# Designing a nanobody against a manganese transport regulator

The target is a manganese transport regulator from Bacillota, possibly a single domain of it. The site is a helical surface that mixes charged and hydrophobic side chains. All structures and outcomes here are computed predictions, with no assay behind them.

Target sequence: MKIYASGEDYLEAILMLQKKNGMVRSIDLARHMEVSKPSVSHAVKTLREGGFLTMDEDYCLHLTEVGREVAEKIYERHRFFTEQLVASGVDLETAEQEACRMEHAISEDSFQKLKEKVHGTD

Starting nanobody: DVQLQESGGGLVQAGGSLRLSCAASGSINSFLLIGWWRQAPGKEREFVARILQSGIIQLADSVKGRFTISIDSAENTLALQMNRLKPEDTAVYYCFAFDYGGYWGQGTQVTVSS

Backbone model:
């Protein structure tokens, strides 16, 4: 079941939209991720109940400390896998699509070991 | 918000050279990749050259040996040195930066007369 992977995509999107625009609402997520408003509403509710996200009185979304940690780790994996694929000759569109899937399939420990191998004493 | 601004385009005779520049509003070294794409009239936009955040440089086969891409850290700009220009290099050249989505400049016209 990929409920958590979907949640990681939402957290990453919130992080990036915050960096770009400063404020993020559910409509911004729906537009950015090209998903329906009911889907966003459900995901936001689940993430709030899980302690990853809060919503203020103006309906702006805020990452909790834990939510931000998840979002930043997924963002780092996304950049790493996208770059490795592009450097290997994969076109950018394909590399990003595949990186988006890979970023959820790997544990943090495995990712750190792989990153060290690629950047370090290879 | 990321803003990219190209300059340096113009008209040049075949065999000549031009140097394009792209100024970025944020640190140019922060992007996963940054580079140049071009679009000739009636054609789709095509890849020309890029630098990955690791420093790896990639060039389209059609420009290898003629074009050089570089970053000027002091000016926070991306450059494309275009030598031995051919009429088929005529296009609008776009600066492109990528980090969780792409950002495009306005484009600069390069015209190579025969």
């Amino acid at each position: 079941m990929k409920i958590y992977a979907s949640g990681e995509d939402y957290l990453e999107a919130i992080l990036m939209l915050q960096k770009k625009n400063g404020m993020v609402r559910s409509i911004d997520l729906a537009r950015h991720m090209e998903v329906s408003k009911p889907s966003v509403s459900h995901a936001v509710k689940t993430l709030r109940e899980g302690g990853f996200l809060t919503m203020d009185e103006d309906y702006c979304l805020h990452l909790t400390e834990v939510g931000r940690e998840v979002a930043e780790k997924i963002y780092e994996r996304h950049r790493f896998f996208t770059e490795q694929l592009v450097a290997s000759g994969v076109d950018l569109e394909t590399a990003e699509q595949e990186a988006c899937r890979m970023e959820h399939a790997i544990s943090e420990d495995s990712f750190q070991k792989l990153k060290e191998k690629v950047h370090g004493t290879d | 918000d990321v803003q990219l601004q190209e300059s340096g385009g113009g008209l040049v005779q075949a065999g000549g050279s031009l140097r394009l520049s792209c100024a970025a509003s944020g640190s140019i070294n922060s992007f996963l990749l940054i580079g140049w794409w071009r679009q000739a009239p009636g054609k789709e936009r095509e890849f020309v050259a890029r630098i990955l955040q690791s420093g790896i440089i990639q060039l389209a086969d059609s420009v290898k040996g003629r074009f050089t891409i570089s970053i000027d850290s002091a000016e926070n700009t991306l450059a494309l040195q275009m030598n031995r220009l051919k009429p088929e290099d005529t296009a609008v050249y776009y600066c492109f930066a990528f980090d969780y989505g792409g950002y495009w400049g306005q484009g600069t016209q390069v015209t190579v007369s025969s």

Numbering is sequential along each chain, not by an antibody scheme. The nanobody has three binding loops, CDR1 to CDR3. At the start, CDR1 meets target R79, T82, E83 and L92, while CDR2 meets target R79, E83, V86 and A87. CDR3 stretches from target L92 and E96 across Y75 to M16 and K20. Each round makes replacements in the working design, the best nanobody so far, and is judged against it.

## Round 1

Problem: What follows from L33I in CDR1 and D99Y in CDR3?

Solution: The variant comes out behind in the prediction and is dropped. Binder I33 keeps leucine's contact with target L92 and adds V86. However, D99 has a salt bridge to target R79 and a hydrogen bond to Y75, whereas the neutral tyrosine only grazes Y75. Losing those bonds may outweigh the added packing, though neither replacement is tested alone.

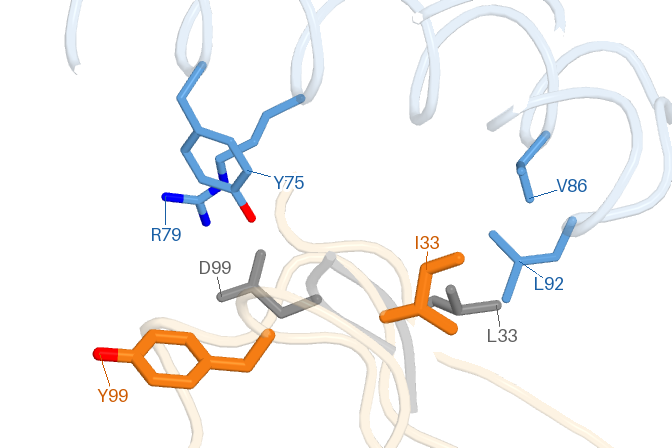
L33I and D99Y near target Y75, R79, V86 and L92, with old side chains gray, new ones orange and target residues blue. The close-ups each come from a single predicted structure, whose polar contacts are dashed; the text follows the consensus of the predictions, so the two can differ.

## Round 2

Problem: How does L33I fare alongside L52F in CDR2 and Y100D in CDR3?

Solution: This combination comes out ahead, and all three replacements enter the working design. Binder I33 shifts from target L92 to V86. F52 covers target E83, V86 and A87 as leucine does, perhaps more fully with its broad ring. The small D100 keeps target M16 but gives up tyrosine's contacts with E12 and H32. Binder R50 takes over from Q58 in hydrogen bonding to the target's V86 backbone. No single replacement can take the credit.

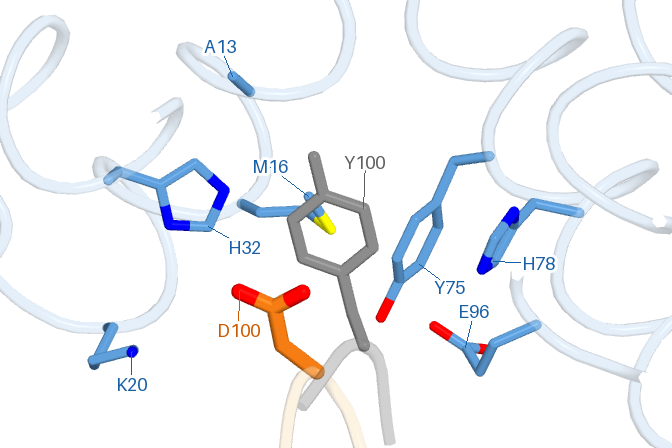
Y100D among target residues including M16, K20, H32 and Y75.

## Round 3

Problem: What do S30Q, I56R and F98K, one in each loop, do?

Solution: By the model, they make binding more likely, and all are kept. K98 retains phenylalanine's contacts with target L92 and E96 and adds a salt bridge to E96. Lysine plausibly suits this spot because it offers a hydrocarbon stem and a positive tip. R56 rests against target A87, whereas I56 only brushes target E83. Q30 preserves the backbone hydrogen bond to target R79.

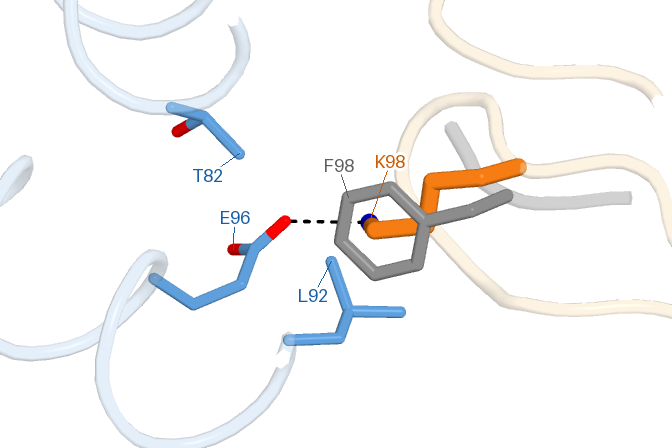
F98K beside target T82, L92 and E96.

## Round 4

Problem: What happens with a valine in each loop, through I33V, Q53V and F96V?

Solution: The variant falls far behind, and the model cannot place it reliably. In the working design, I33 touches target V86, Q53 hydrogen bonds to target R79, and F96 lies against target L92. Valine is smaller than all three and its side chain cannot hydrogen bond, so lost reach and polarity are plausible causes.

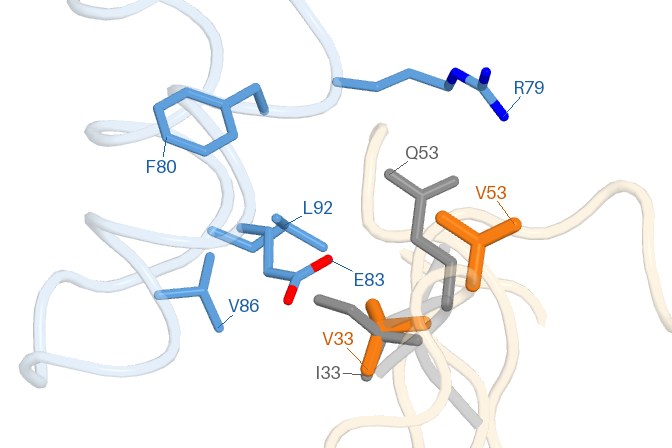
Q53V and I33V with target R79, E83, V86 and L92.

## Round 5

Problem: Do Q30N, Q58L and D100E help or hurt?

Solution: They leave the nanobody much less likely to bind, by the model, and are discarded. N30 keeps the backbone bond to target R79. In CDR2, L58 still touches target A87 but loses glutamine's hydrogen bond to its backbone, and binder R50 loses its bond to the target's V86 backbone. E100 stays against target M16 and gains a hydrogen bond to Y75, which apparently does not compensate.

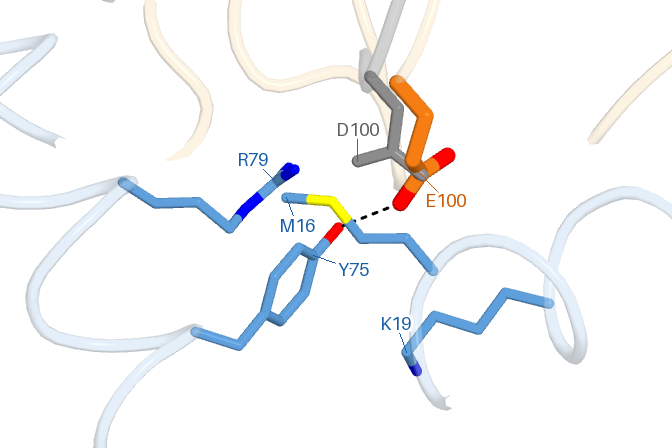
D100E near target M16, K19, Y75 and R79.

## Round 6

Problem: Where do Q30P, I33Q and R56K leave the design?

Solution: It lands far behind in the prediction, with no dependable placement. Proline restricts the backbone where Q30 bonds to target R79, and glutamine puts a polar group where I33 meets the hydrophobic target V86. Lysine keeps the charge of R56, which lies against target A87, so it looks the mildest change, but its effect is not isolated.

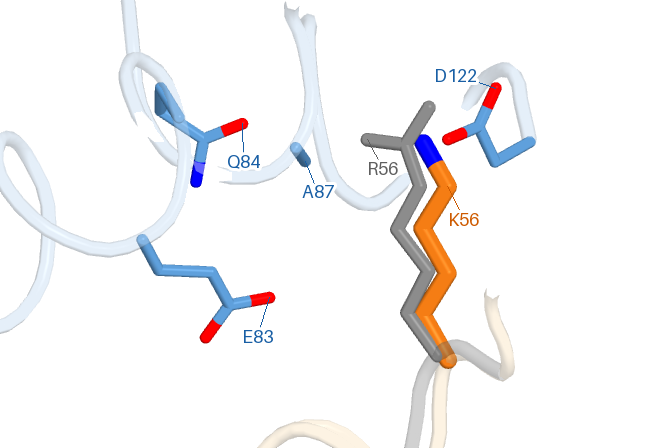
R56K laid onto the earlier design's pose, near target E83, Q84 and A87.

## Round 7

Problem: How do F52Y, Q58D and D100A compare with the working design?

Solution: They come out far behind, and the modelled complex is uncertain. Tyrosine adds a hydroxyl to the ring covering target E83, V86 and A87. Aspartate lacks the amide with which Q58 can donate a hydrogen bond to the target's A87 backbone, and alanine trims the side chain touching target M16. Any of these could contribute.

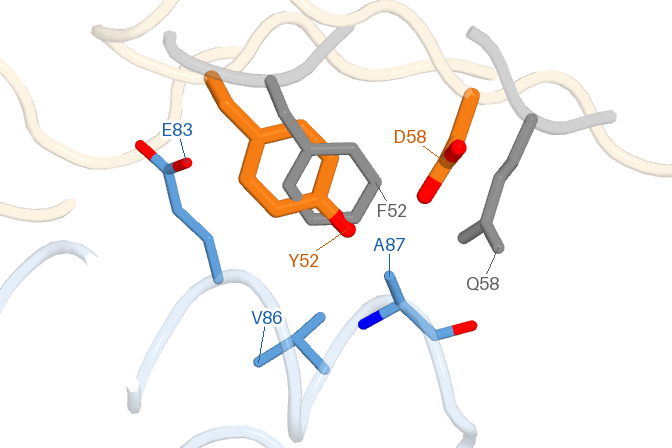
F52Y and Q58D beside target E83, V86 and A87.

## Round 8

Problem: What if F52L and D100Y restore two starting residues, together with Q53N?

Solution: Predicted binding becomes much less likely, and no trustworthy pose emerges. The reversions undo part of round 2, beside target V86 and M16 respectively. Asparagine is one carbon shorter than Q53 and may fail to reach target R79. Since the starting design accommodates both restored residues, Q53N is a suspect, though an unproven one.

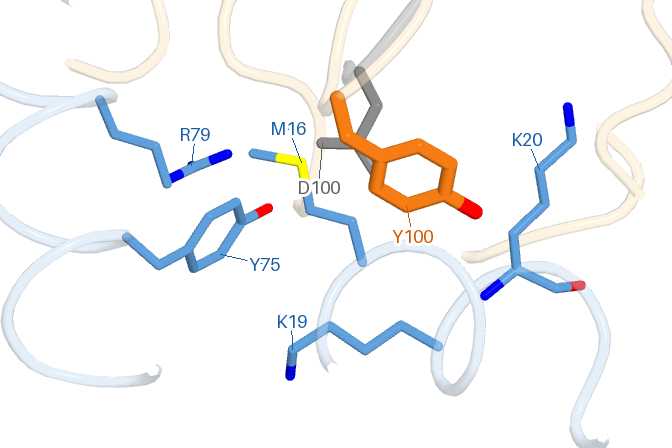
D100Y with target M16, K19, K20, Y75 and R79.

## Round 9

Problem: What is the effect of F52V in CDR2 with F96M and Y103Q in CDR3?

Solution: The variant trails the working design by a wide margin, and its contacts cannot be read with confidence. Three aromatic rings go at once. Y103 only skims target K20, so the loss more plausibly comes from F52, over target V86 and A87, or F96, against target L92.

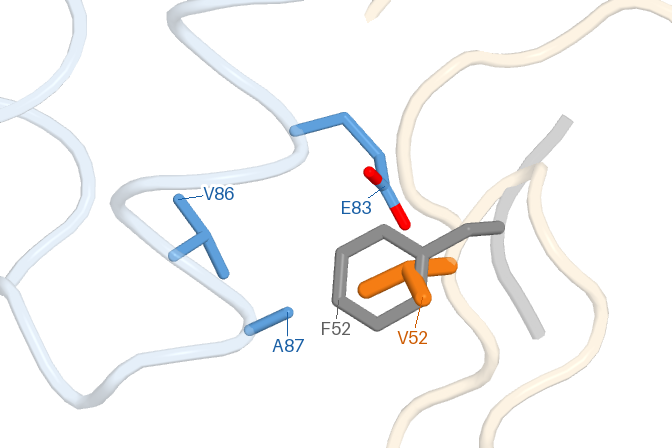
F52V next to target E83, V86 and A87.

## Round 10

Problem: How does the model judge F52I, Q58F and D100E?

Solution: It puts them far behind and settles on no reliable arrangement. Isoleucine replaces the flat ring over target V86 and A87 with a branched chain, and E100 lengthens the acid beside target M16. F58, like leucine in round 5, cannot supply a side-chain hydrogen bond to the target's A87 backbone. Both rounds also contain D100E, however, so the blame remains unassigned.

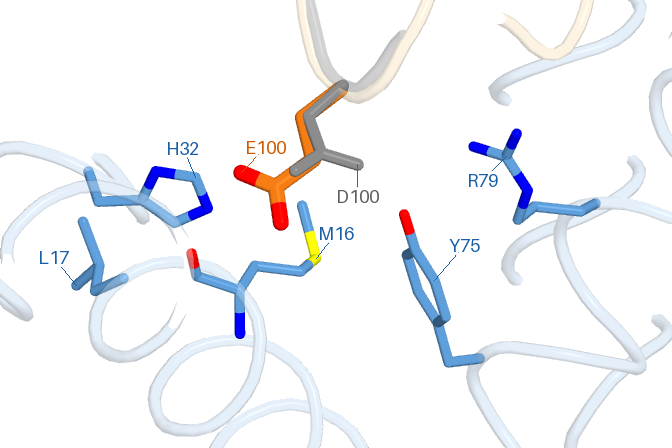
D100E laid onto the earlier design's pose, near target M16, H32, Y75 and R79.

## Round 11

Problem: What comes of F52S, S54H and Q58N, all in CDR2?

Solution: The nanobody is far less likely to bind, by the model, which leaves its position unresolved. Serine removes most of the surface that F52 presents to the target helix. Histidine is bulkier than S54, which hydrogen bonds to target E83, and asparagine may be too short to keep the bond from Q58 to the target's A87 backbone.

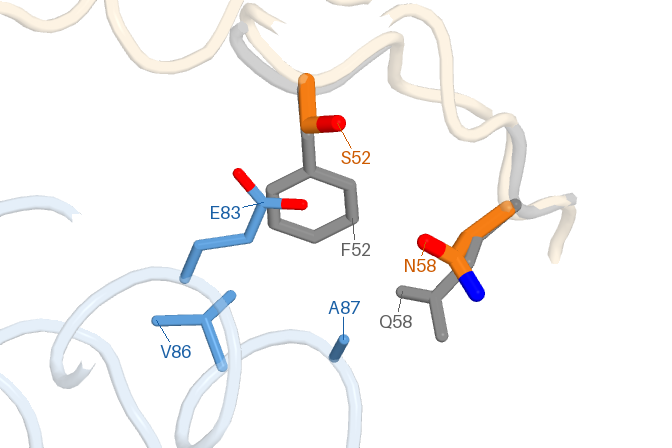
F52S and Q58N laid onto the earlier design's pose, beside target E83, V86 and A87.

## Round 12

Problem: Which way do R50F, S54Y and Y103E move the prediction?

Solution: They move it far behind, with no credible docking. R50F removes the group that hydrogen bonds to the target's V86 backbone, and S54Y puts a large ring where a small hydroxyl meets target E83. E103 could in principle pair with target K20, but nothing shows that it does.

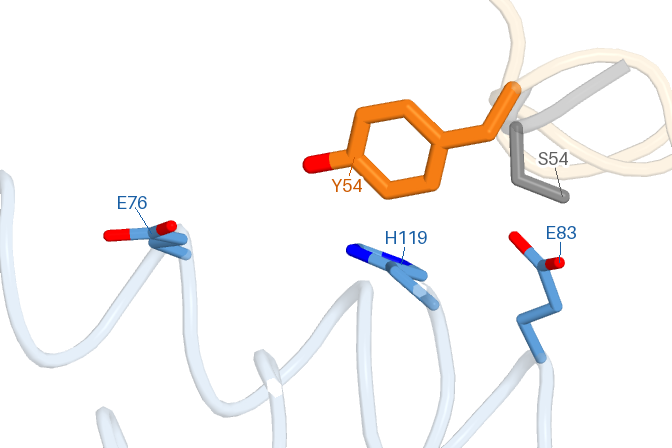
S54Y laid onto the earlier design's pose, with target E76, E83 and H119.

## Round 13

Problem: What do S54V, Q58T and D100N bring?

Solution: This set also comes out far behind, and its placement is doubtful. Valine lacks the hydroxyl that S54 offers target E83, threonine has less reach than Q58 toward target A87, and asparagine removes the charge beside target M16. Disrupted CDR2 hydrogen bonds are again a reasonable inference.

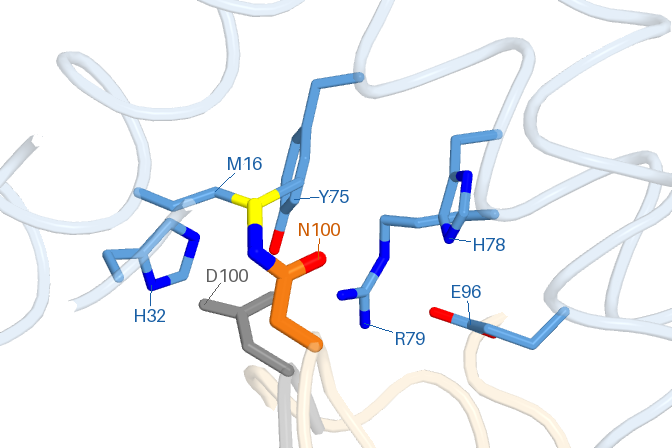
D100N among target residues including M16, H32, Y75 and R79.

## Round 14

Problem: How does the design respond to F31I, F52I and R56E?

Solution: Binding is much less likely in the prediction, and no clear pose is found. F31 in CDR1 hardly meets target R79, so its contacts explain little. F52I again removes the ring over target V86 and A87. R56E reverses a charge beside target A87, where the nearby acidic E83 may repel it.

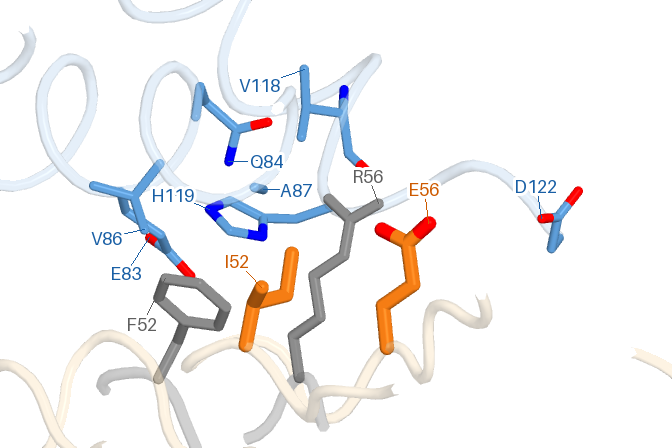
F52I and R56E with target E83, V86, A87 and D122.

## Round 15

Problem: What results from pairing L32R with R56D?

Solution: The pair ends up far behind, without a reliable complex, so the working design is still that of round 3. L32 lies against target R79 and T82, and an arginine there would bring two positive charges together. R56D puts an acid beside target A87, near E83. Either mismatch could be responsible.

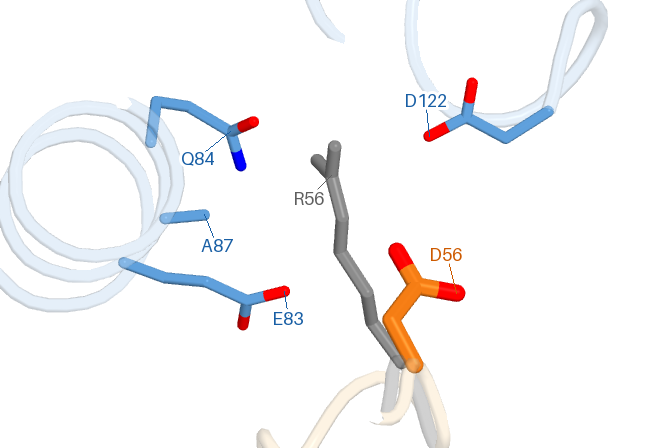
R56D laid onto the earlier design's pose, near target E83, Q84, A87 and D122.

## Round 16

Problem: What happens when Q30E accompanies D99Y?

Solution: The variant comes out ahead in the prediction, and both replacements are kept. Binder position 30 trades its backbone bond to target R79 for a salt bridge with K19. Position 99 gives up its salt bridge to target R79, but the tyrosine hydrogen bonds to the target's M16 backbone and nestles against M16 and K20. Binder D100 shifts from target M16 to K20, and framework residue D1 gains a salt bridge to that lysine. D99Y is also part of the losing pair in round 1, so its value seems to depend on its neighbours.

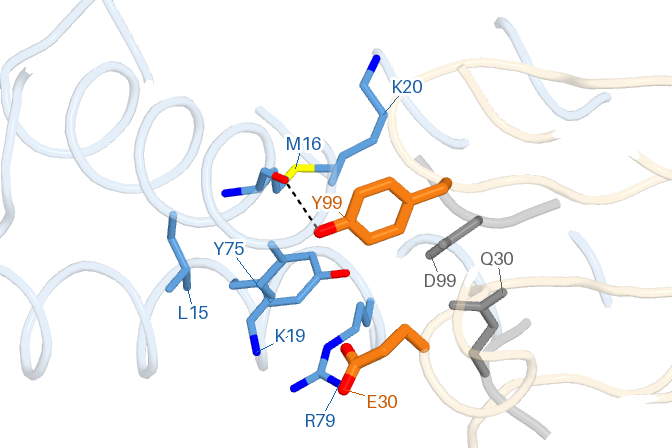
D99Y and Q30E near target M16, K19, K20 and R79.

## The final design

The round 16 design is the best overall, far ahead of the start in the prediction and with a confidently modelled interface. It carries S30E, L33I, L52F, I56R, F98K, D99Y and Y100D.

Final sequence: DVQLQESGGGLVQAGGSLRLSCAASGSINEFLIIGWWRQAPGKEREFVARIFQSGRIQLADSVKGRFTISIDSAENTLALQMNRLKPEDTAVYYCFAKYDGGYWGQGTQVTVSS

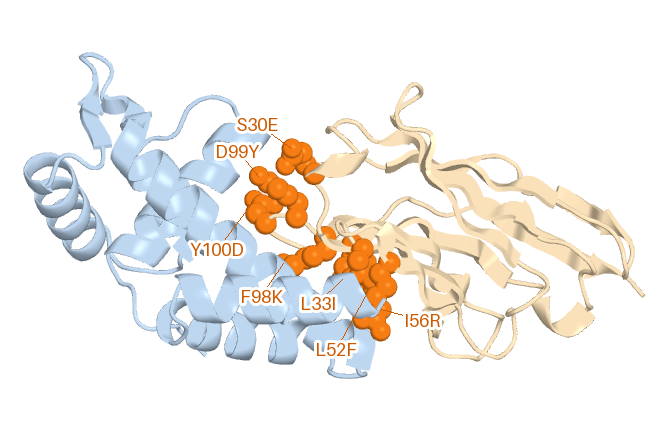
The whole final complex, with the target pale blue, the binder pale orange and side chains that differ from the start as orange spheres.

## What this target wants

The predictions favor hydrophobic cover along the target stretch from R79 to L92: binder L32 against target T82, I33 against V86, and aromatic rings at 52 and 96 against V86 and L92 respectively. Around these, they favor hydrogen bond partners of suitable length, with binder R50 and Q58 reaching the target backbone at V86 and A87, Q53 reaching target R79, and the small S54 meeting target E83.

They also favor complementary charges. Binder K98 pairs with target E96, E30 with target K19, and D1 and D100 with target K20. In that setting, tyrosine at 99 fits against target M16.

The predictions disfavor combinations that shrink F52 or F96, replace the hydrogen bonding side chains of CDR2, make binder 32 or 33 polar, or swap R56 for an acid. Because every round changes several residues, these are patterns across variants, and individual contributions remain uncertain.